# Designing a minibinder for a bacterial dihydrodipicolinate synthase family protein

Target sequence: MNRPLNGVYTASLTPLTASFEPNLPALVRHAQWLLESGSDGVVLLGSTGEANSLTIEQRLAIIELSAKKLPTDSLMMGTGSCALQDAVHLTKASIDAGVYTVLVLPPFYYKPQSDKSVLRFFSELISIVDDPRLRIIFYNFPKLSGYNFNVKILQELKQRFGDIAAGIKDSSGEWKNMLGIVQNIPDFMVYTGTETLLLDILKKGGAGCITATANLIAPECQRVYQAWKNNKQKVAEQAQINLTDLRKTLENYPLVSELKSLFASKTNAEEWENMLPPFAPILDKQVEELTEQIKRLGLDLKLRL

Starting binder sequence: LLEQYRQFLARLKPIRLAGYPVEEDVLELADDDSDGARRAKAEGRARIAELDAEFAAVSDELRALYVEHGYT

The two are predicted to dock like this:
Amino acid sequence: MNRPLNGVYTASLTPLTASFEPNLPALVRHAQWLLESGSDGVVLLGSTGEANSLTIEQRLAIIELSAKKLPTDSLMMGTGSCALQDAVHLTKASIDAGVYTVLVLPPFYYKPQSDKSVLRFFSELISIVDDPRLRIIFYNFPKLSGYNFNVKILQELKQRFGDIAAGIKDSSGEWKNMLGIVQNIPDFMVYTGTETLLLDILKKGGAGCITATANLIAPECQRVYQAWKNNKQKVAEQAQINLTDLRKTLENYPLVSELKSLFASKTNAEEWENMLPPFAPILDKQVEELTEQIKRLGLDLKLRL
Amino acid sequence: LLEQYRQFLARLKPIRLAGYPVEEDVLELADDDSDGARRAKAEGRARIAELDAEFAAVSDELRALYVEHGYT
Repeated sequence: MNRPLNGVYTASLTPLTASFEPNLPALVRHAQWLLESGSDGVVLLGSTGEANSLTIEQRLAIIELSAKKLPTDSLMMGTGSCALQDAVHLTKASIDAGVYTVLVLPPFYYKPQSDKSVLRFFSELISIVDDPRLRIIFYNFPKLSGYNFNVKILQELKQRFGDIAAGIKDSSGEWKNMLGIVQNIPDFMVYTGTETLLLDILKKGGAGCITATANLIAPECQRVYQAWKNNKQKVAEQAQINLTDLRKTLENYPLVSELKSLFASKTNAEEWENMLPPFAPILDKQVEELTEQIKRLGLDLKLRL
Repeated sequence: LLEQYRQFLARLKPIRLAGYPVEEDVLELADDDSDGARRAKAEGRARIAELDAEFAAVSDELRALYVEHGYT
């Protein structure tokens, strides 16, 4: 049975060459480092992976080559597209490469979308892919998609598609919506898109987190998860406070720009200097201010990175 | 090389997992200044250091394999 992992997923950055091509060896090394540090799994080609700024051919290359170099049961692929047939192509490529769990943001250009229109998109995607091994993590990010998943649509998707409707990444920041989903959809993996809600959702039966900031702070996410799993409630609560402080410190700039700028500064590796338009690096002054703030929270980036 | 990597991960993960309960026990004793608690905390920190060293040794072995095959 292919199932998404419980615990900590990092939405991996995509290191790039100076010519804006994915740096596939660096991507593999980064994903390996994440799996060795604090991540249970790695999401490639999510928002943090700059997937919507890559061509379909670049995305296909990442899917095919990364699956040859990384444990596929630890991977989740972002395969969403505003073009149904591109989402189909990317999803089939992921399955063919042995990565059955995909993260799919519904089409976002034509707004607003209704429950029926979103249901139609996923119904067509699932029908055309036509593979019972498929596991979809629905990506709820209303700021990007213009659509907020709700219990009613998710109950319908689960009823219709069973194990294929495997779970949700909720990046809405709306606790009540996420709580309602975990309480009302059985056999459904609920991941918070923000570490600030990690312990809260775990206590309610959620699966864990999928976050961009885990590129830097996956070990702190894992400390919360493990203390909760080990029934160390007071330790888990303290670990969550520290994790929340780190997450909030990292929320002051666009995350791709911020994270790549921190990685570039602290590793001196050229692949982290490059990001796709419209992202741009943050200022050197901002990198140093963040480094000091994070150090006051107990994380020395020179040692981490 | 993928199969060797899977084997290294299988060695690394138990080391990491063994560390969490030890760290958690030390943290539960953070406010306890008794002699017994101080000894338990010192023993826990020593165990964490041993696990960290073991993890680093396995990680260095993996890195050496990757350098040998032209990866870094």

All structures and binding effects here are computed by a model rather than measured.

## Trial 1: Tyr66→Leu

Problem: Does Tyr66→Leu, in the binder's second helix, do anything to predicted binding?

Solution: Not really; it is about neutral. Tyrosine hydrogen-bonds to and rests against target Gln32, whereas leucine only grazes it, so those contacts seem dispensable. The starting design remains the parent sequence.

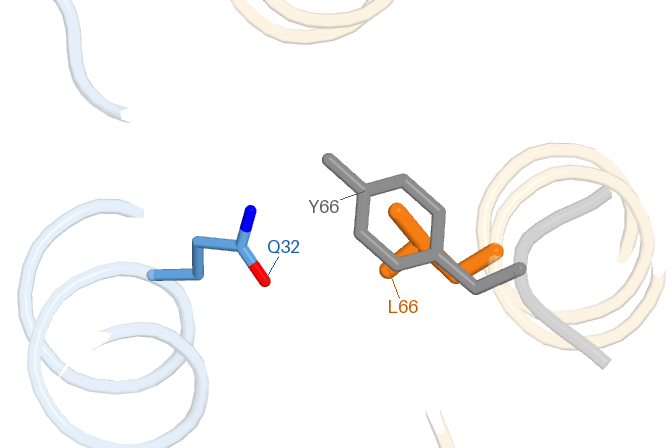
Binder Tyr66→Leu beside target Gln32, with the old side chain gray, the new one orange and target residues blue. Here and below, any dashes link polar atoms that lie close in one sampled model; the text counts only contacts that most of the models share.

## Trial 2: Tyr5→Phe

Problem: In the model, does Tyr5→Phe, in the binder's first helix, tighten or loosen the complex?

Solution: Neither, and it is not kept. Removing the hydroxyl costs hydrogen bonds to target Glu36 and the Gln32 backbone, but the ring still lies against target Gln32 and Pro71 and adds Leu35 and Glu36. Binder Tyr66 gains a hydrogen bond to target Glu36, while binder Tyr71 loses one to target Lys69. The ring probably matters more than its hydroxyl.

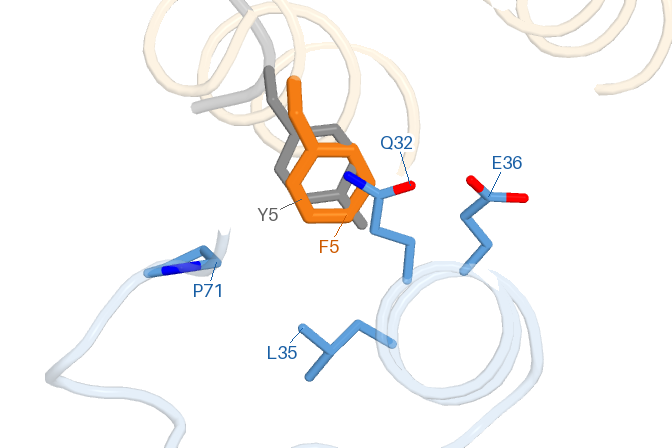
Binder Tyr5→Phe with target Gln32, Leu35, Glu36 and Pro71.

## Trial 3: Thr72→Phe

Problem: If the binder carried Thr72→Phe at its C-terminus, would predicted binding get stronger?

Solution: No, it would stay about the same. A backbone hydrogen bond to target Arg29 gives way to packing against that arginine, apparently an even trade. The parent sequence stands.

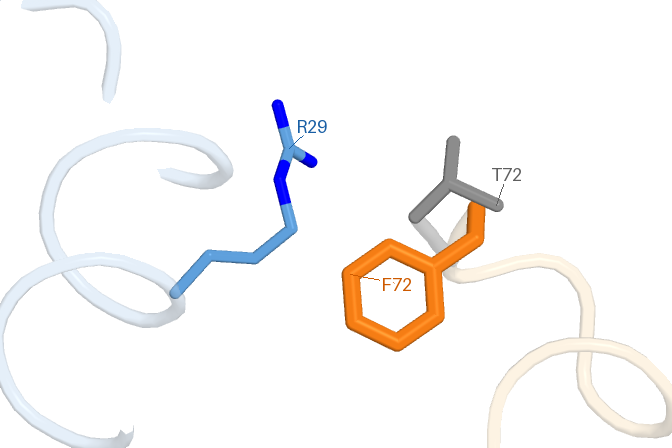
Binder Thr72→Phe beside target Arg29.

## Trial 4: Leu2→Phe

Problem: Would Leu2→Phe, early in the first helix, make predicted binding worse or better?

Solution: Much worse, so it is dropped. Like leucine, phenylalanine covers target Leu70 and Pro71, and it also reaches Lys69. However, binder Tyr5 loses its hydrogen bond to target Glu36, and binder Arg6 slips off target Pro71. The bulkier ring may displace its neighbors.

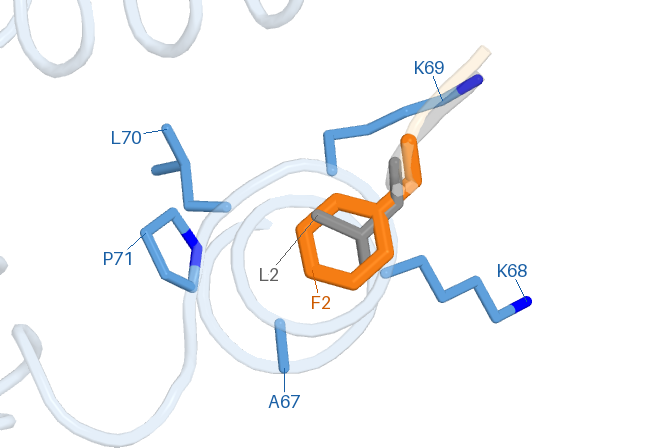
Binder Leu2→Phe with target residues Ala67 through Pro71.

## Trial 5: Leu9→Lys

Problem: Does Leu9→Lys, in the first helix, affect predicted binding?

Solution: Yes, it weakens it greatly and is discarded. Leucine sits against target Leu35; with lysine, the model finds no reliable placement for the binder. Burying a charge at this nonpolar spot is a plausible cause.

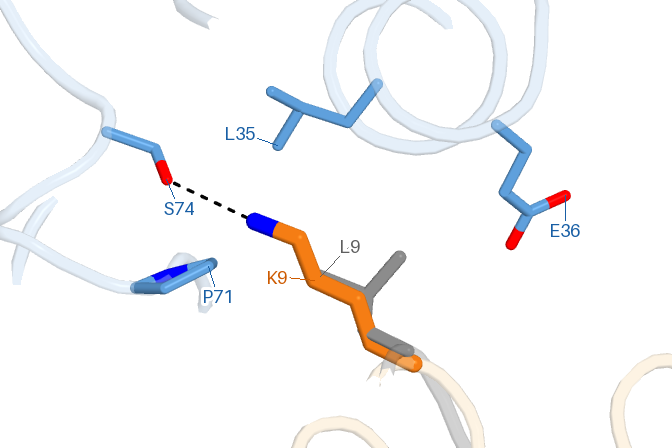
Binder Leu9→Lys with target Leu35, Glu36, Pro71 and Ser74.

## Trial 6: Leu9→Val and Glu24→Met

Problem: Do Leu9→Val and Glu24→Met, both in the first helix, tighten or loosen the modelled complex?

Solution: They loosen it sharply and are not kept. The binder shifts, and its residue 9 moves from target Leu35 to Gln32 and Pro71. Glutamate hydrogen-bonds to target Asn230 and the Ala227 backbone; methionine still touches both and adds Gln226, but loses those bonds and its contacts with Lys232 and Val235. Either mutation could be responsible.

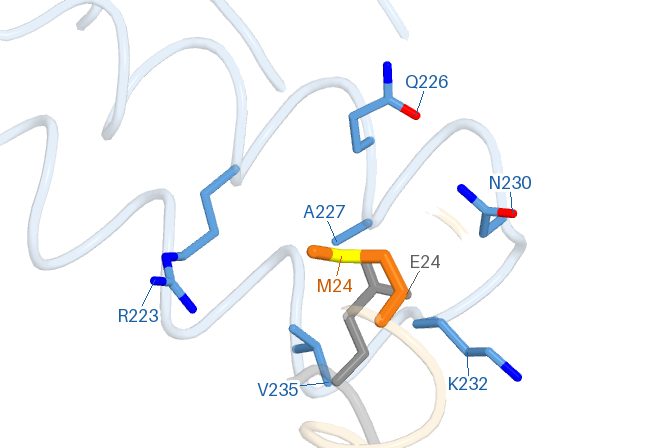
Binder Glu24→Met with target Arg223, Gln226, Ala227, Asn230, Lys232 and Val235.

## Trial 7: Asp25→Arg

Problem: With Asp25→Arg in the first helix, would predicted binding get stronger?

Solution: No, it would weaken greatly, so the parent sequence stays. Aspartate forms a salt bridge with target Lys232, while arginine makes no lasting contact. The reversal removes an attraction and probably adds repulsion.

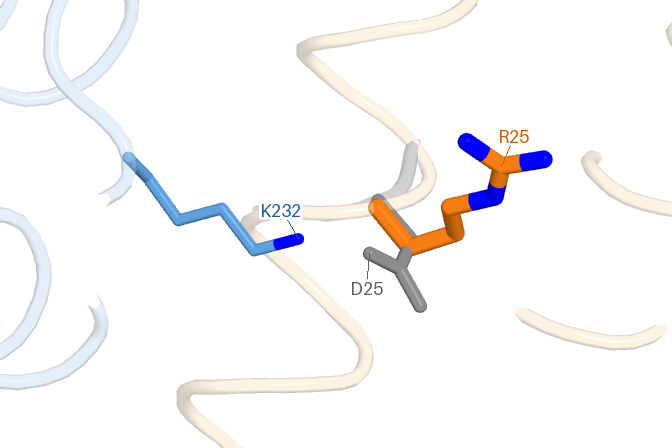
Binder Asp25→Arg near target Lys232.

## Trial 8: Tyr5→Leu and Glu28→Ile

Problem: Would Tyr5→Leu and Glu28→Ile, both in the first helix, make predicted binding worse or better?

Solution: Far worse, and both are dropped. The binder no longer docks convincingly. The pair removes the ring that rests on target Gln32 and Pro71 and the carboxylate that pairs with target Lys232. Their effects cannot be separated.

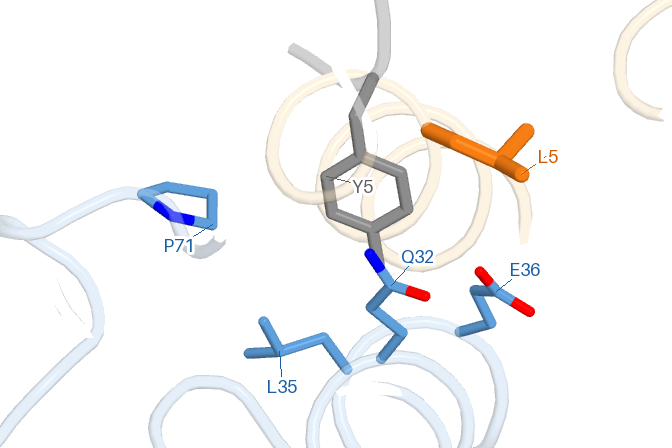
Binder Tyr5→Leu, overlaid on the parent sequence's pose, with target Gln32, Leu35, Glu36 and Pro71.

## Trial 9: Leu62→Arg

Problem: Does Leu62→Arg, in the second helix, do anything to predicted binding?

Solution: Yes, it weakens it severely and is set aside. Leucine only brushes target Glu36, and although arginine could in principle pair with that acid, no dependable pose emerges. The contacts do not explain this; leucine may help the binder's own helices pack.

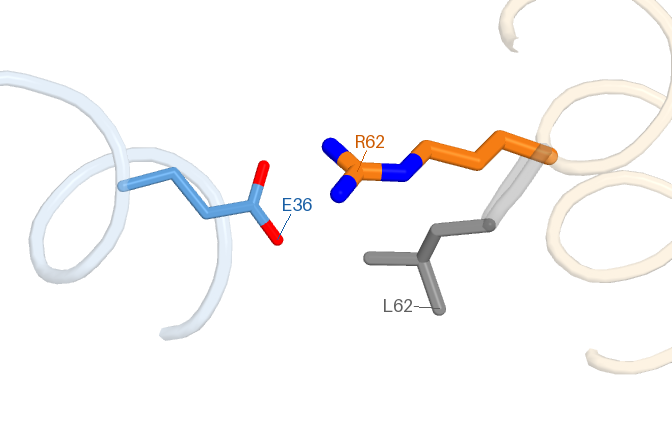
Binder Leu62→Arg, overlaid on the parent sequence's pose, near target Glu36.

## Trial 10: Leu17→Thr

Problem: In the model, does Leu17→Thr, in the first helix, tighten or loosen the complex?

Solution: Neither, so the parent sequence stays. Leucine just skims target Gln226 and threonine makes no persistent contact, suggesting that this position contributes little.

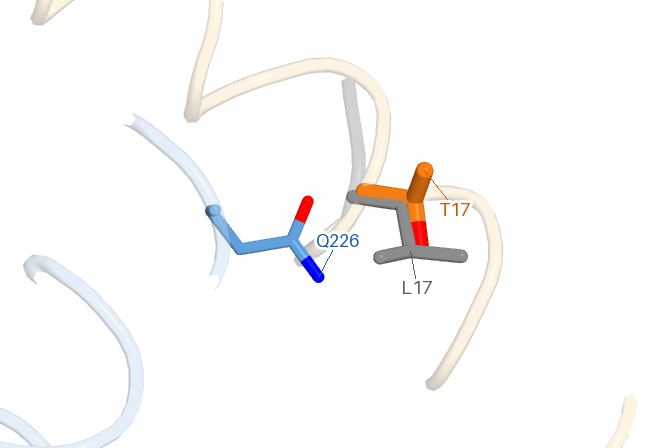
Binder Leu17→Thr near target Gln226.

## Trial 11: Arg6→Leu and Glu23→Asp

Problem: If the first helix carried Arg6→Leu and Glu23→Asp, would predicted binding get stronger?

Solution: No, it would fall steeply, and neither is kept. The binder's placement becomes uncertain. In the parent sequence, arginine lies on target Pro71 and pairs with Asp73, while glutamate pairs with target Arg223. Leucine cannot form a salt bridge, and aspartate may be too short, so both are suspects.

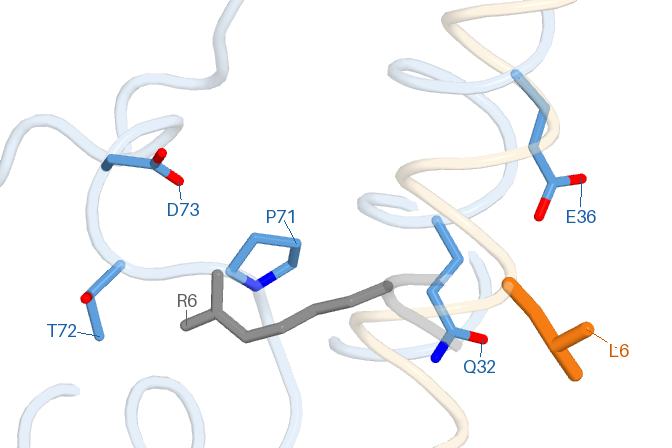
Binder Arg6→Leu, overlaid on the parent sequence's pose, with target Gln32, Glu36, Pro71, Thr72 and Asp73.

## Trial 12: Leu17→Val and Leu27→Lys

Problem: Would Leu17→Val and Leu27→Lys, both in the first helix, make predicted binding worse or better?

Solution: Much worse, so both are discarded. Valine loses leucine's faint contact with target Gln226. Lysine keeps the packing on target Val235 but brings positive charge near Arg223, and binder Glu28 stops packing against target Lys232. Since position 17 tolerates threonine, repulsion is the likelier cause, though it is not tested alone.

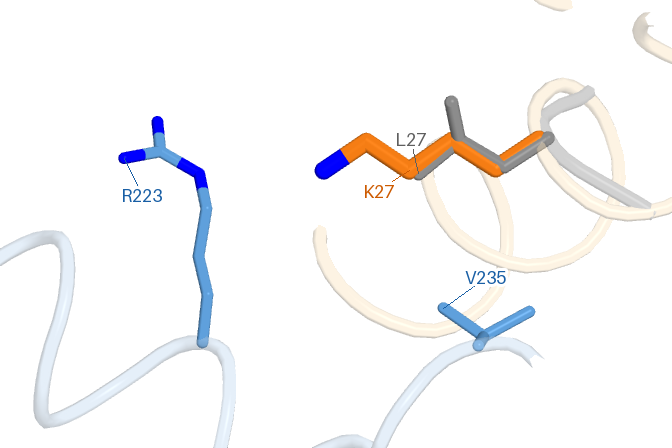
Binder Leu27→Lys with target Arg223 and Val235.

## Trial 13: Glu23→Asp and Glu24→Arg

Problem: Do the first-helix mutations Glu23→Asp and Glu24→Arg affect predicted binding?

Solution: Yes, they weaken it greatly and are dropped. The model cannot settle on a pose. Aspartate shortens the partner of target Arg223, while arginine replaces the acid that hydrogen-bonds to target Ala227 and Asn230, putting a like charge near Lys232. Either change could disrupt this patch.

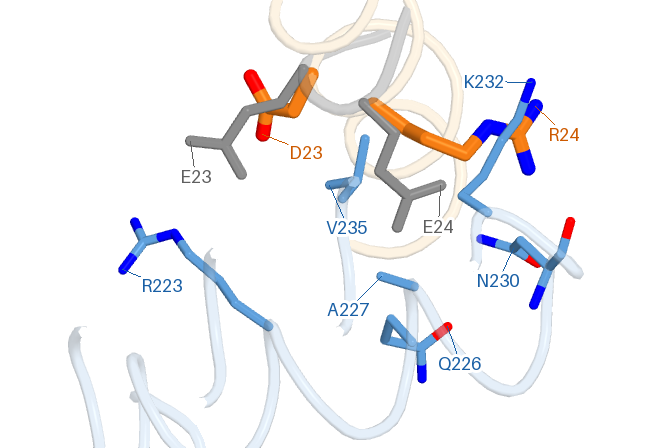
Binder Glu24→Arg and Glu23→Asp, overlaid on the parent sequence's pose, with target Arg223, Gln226, Ala227, Asn230, Lys232 and Val235.

## Trial 14: Tyr66→Lys

Problem: Does Tyr66→Lys, in the second helix, tighten or loosen the modelled complex?

Solution: It tightens the complex, and this variant becomes the parent sequence. Lysine preserves tyrosine's hydrogen bond to target Gln32 and adds a salt bridge to Glu36, which binder Tyr5 now also packs against. Because leucine here is neutral, the gain probably comes from the new charge pair rather than from removing the ring.

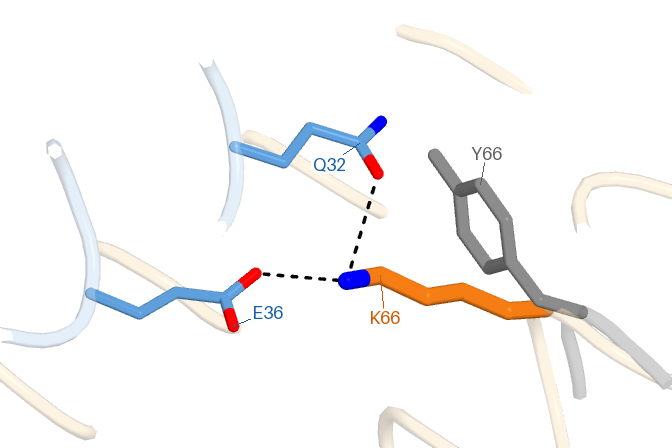
Binder Tyr66→Lys with target Gln32 and Glu36.

## Trial 15: Gly19→Arg

Problem: If the first helix carried Gly19→Arg, would predicted binding get stronger?

Solution: No, it would stay about the same, and the mutation is not kept. Neither residue holds a contact with the target, which probably explains why the added size and charge are tolerated.

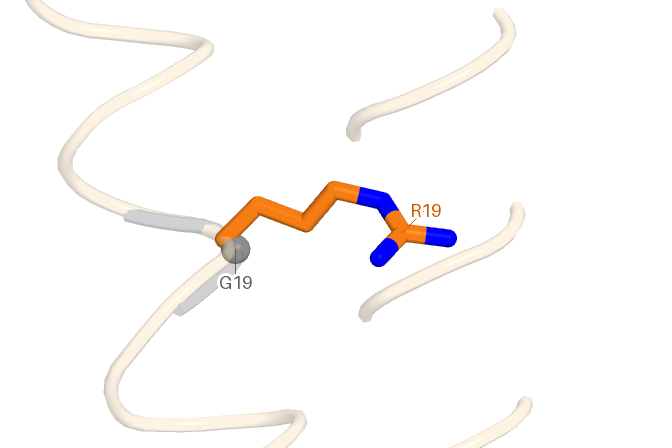
Binder Gly19→Arg, with no target residue close enough to draw.

## Trial 16: Tyr5→Ser

Problem: Would Tyr5→Ser, in the first helix, make predicted binding worse or better?

Solution: Far worse, so the parent sequence stands. Serine hydrogen-bonds to target Gln32 but loses tyrosine's packing on Gln32, Glu36 and Pro71 and its bond to Glu36. Binder Leu2 and Arg6 also leave target Pro71, and the salt bridge to target Asp73 breaks. With phenylalanine tolerated, the ring appears to brace this whole patch.

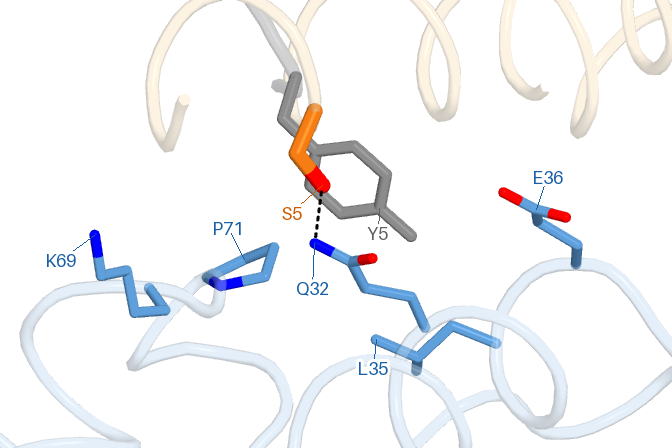
Binder Tyr5→Ser with target Gln32, Leu35, Glu36, Lys69 and Pro71.

## Trial 17: Phe55→Tyr and Leu65→Trp

Problem: Do Phe55→Tyr and Leu65→Trp, both in the second helix, do anything to predicted binding?

Solution: Yes, they strengthen it, and both are kept. Phenylalanine scarcely reaches target Glu36, whereas tyrosine hydrogen-bonds to its backbone. Neither residue at binder position 65 maintains a target contact, and binder Leu9 loses its packing on target Leu35. The new hydrogen bond is a plausible source of the gain, but an indirect effect of tryptophan cannot be excluded.

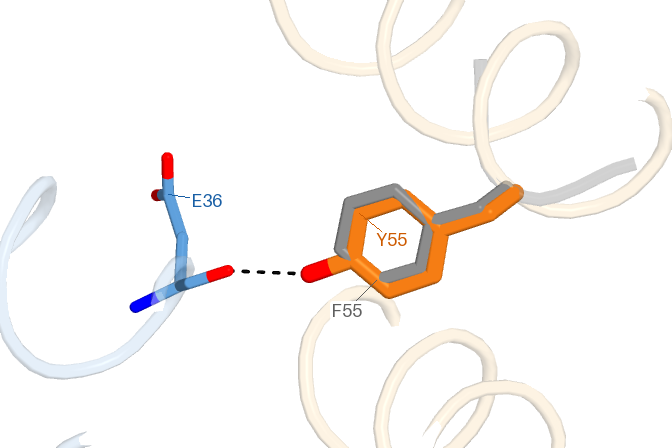
Binder Phe55→Tyr beside target Glu36.

## The final design

The best design carries Phe55→Tyr, Leu65→Trp and Tyr66→Lys. It is predicted to bind far better than the starting design, with a confidently modelled interface.

Final binder sequence: LLEQYRQFLARLKPIRLAGYPVEEDVLELADDDSDGARRAKAEGRARIAELDAEYAAVSDELRAWKVEHGYT

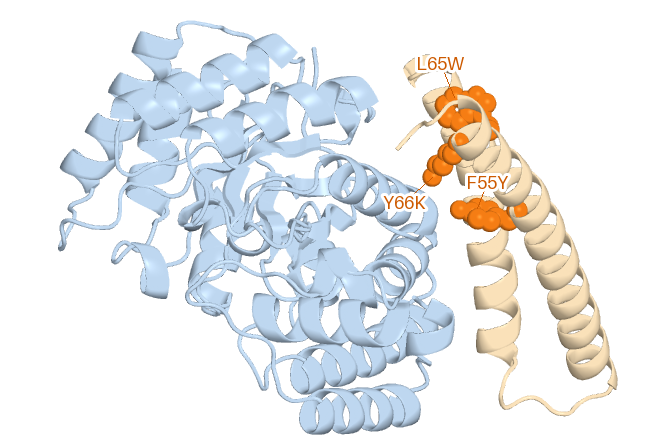
The whole final complex, with the target pale blue, the binder pale orange and side chains that differ from the start shown as orange spheres.

## What this target wants from a binder

Around target Gln32, Glu36, Pro71 and Asp73, the predictions favor an aromatic ring at binder position 5, leucine at 2 and lysine at 66. They also support retaining leucine at 9 and 62, and Arg6 opposite target Asp73. Binder Tyr55, which bonds to the target's Glu36 backbone, is favored together with Trp65.

Around target Arg223 and Lys232, the predictions favor acidic partners: binder Glu23, Glu24, Asp25 and Glu28, of which only Asp25 is tested alone. Binder Leu27 supplies a nonpolar contact with target Val235, and binder Tyr20, never varied, covers target Gln222, Arg223 and Gln226.

The predictions disfavor a bulky ring at binder position 2, a small side chain at 5, and positive charge at 9, 25 or 62, and probably at 24 and 27. Binder positions 17, 19 and 72 each accept a substitution with little predicted effect.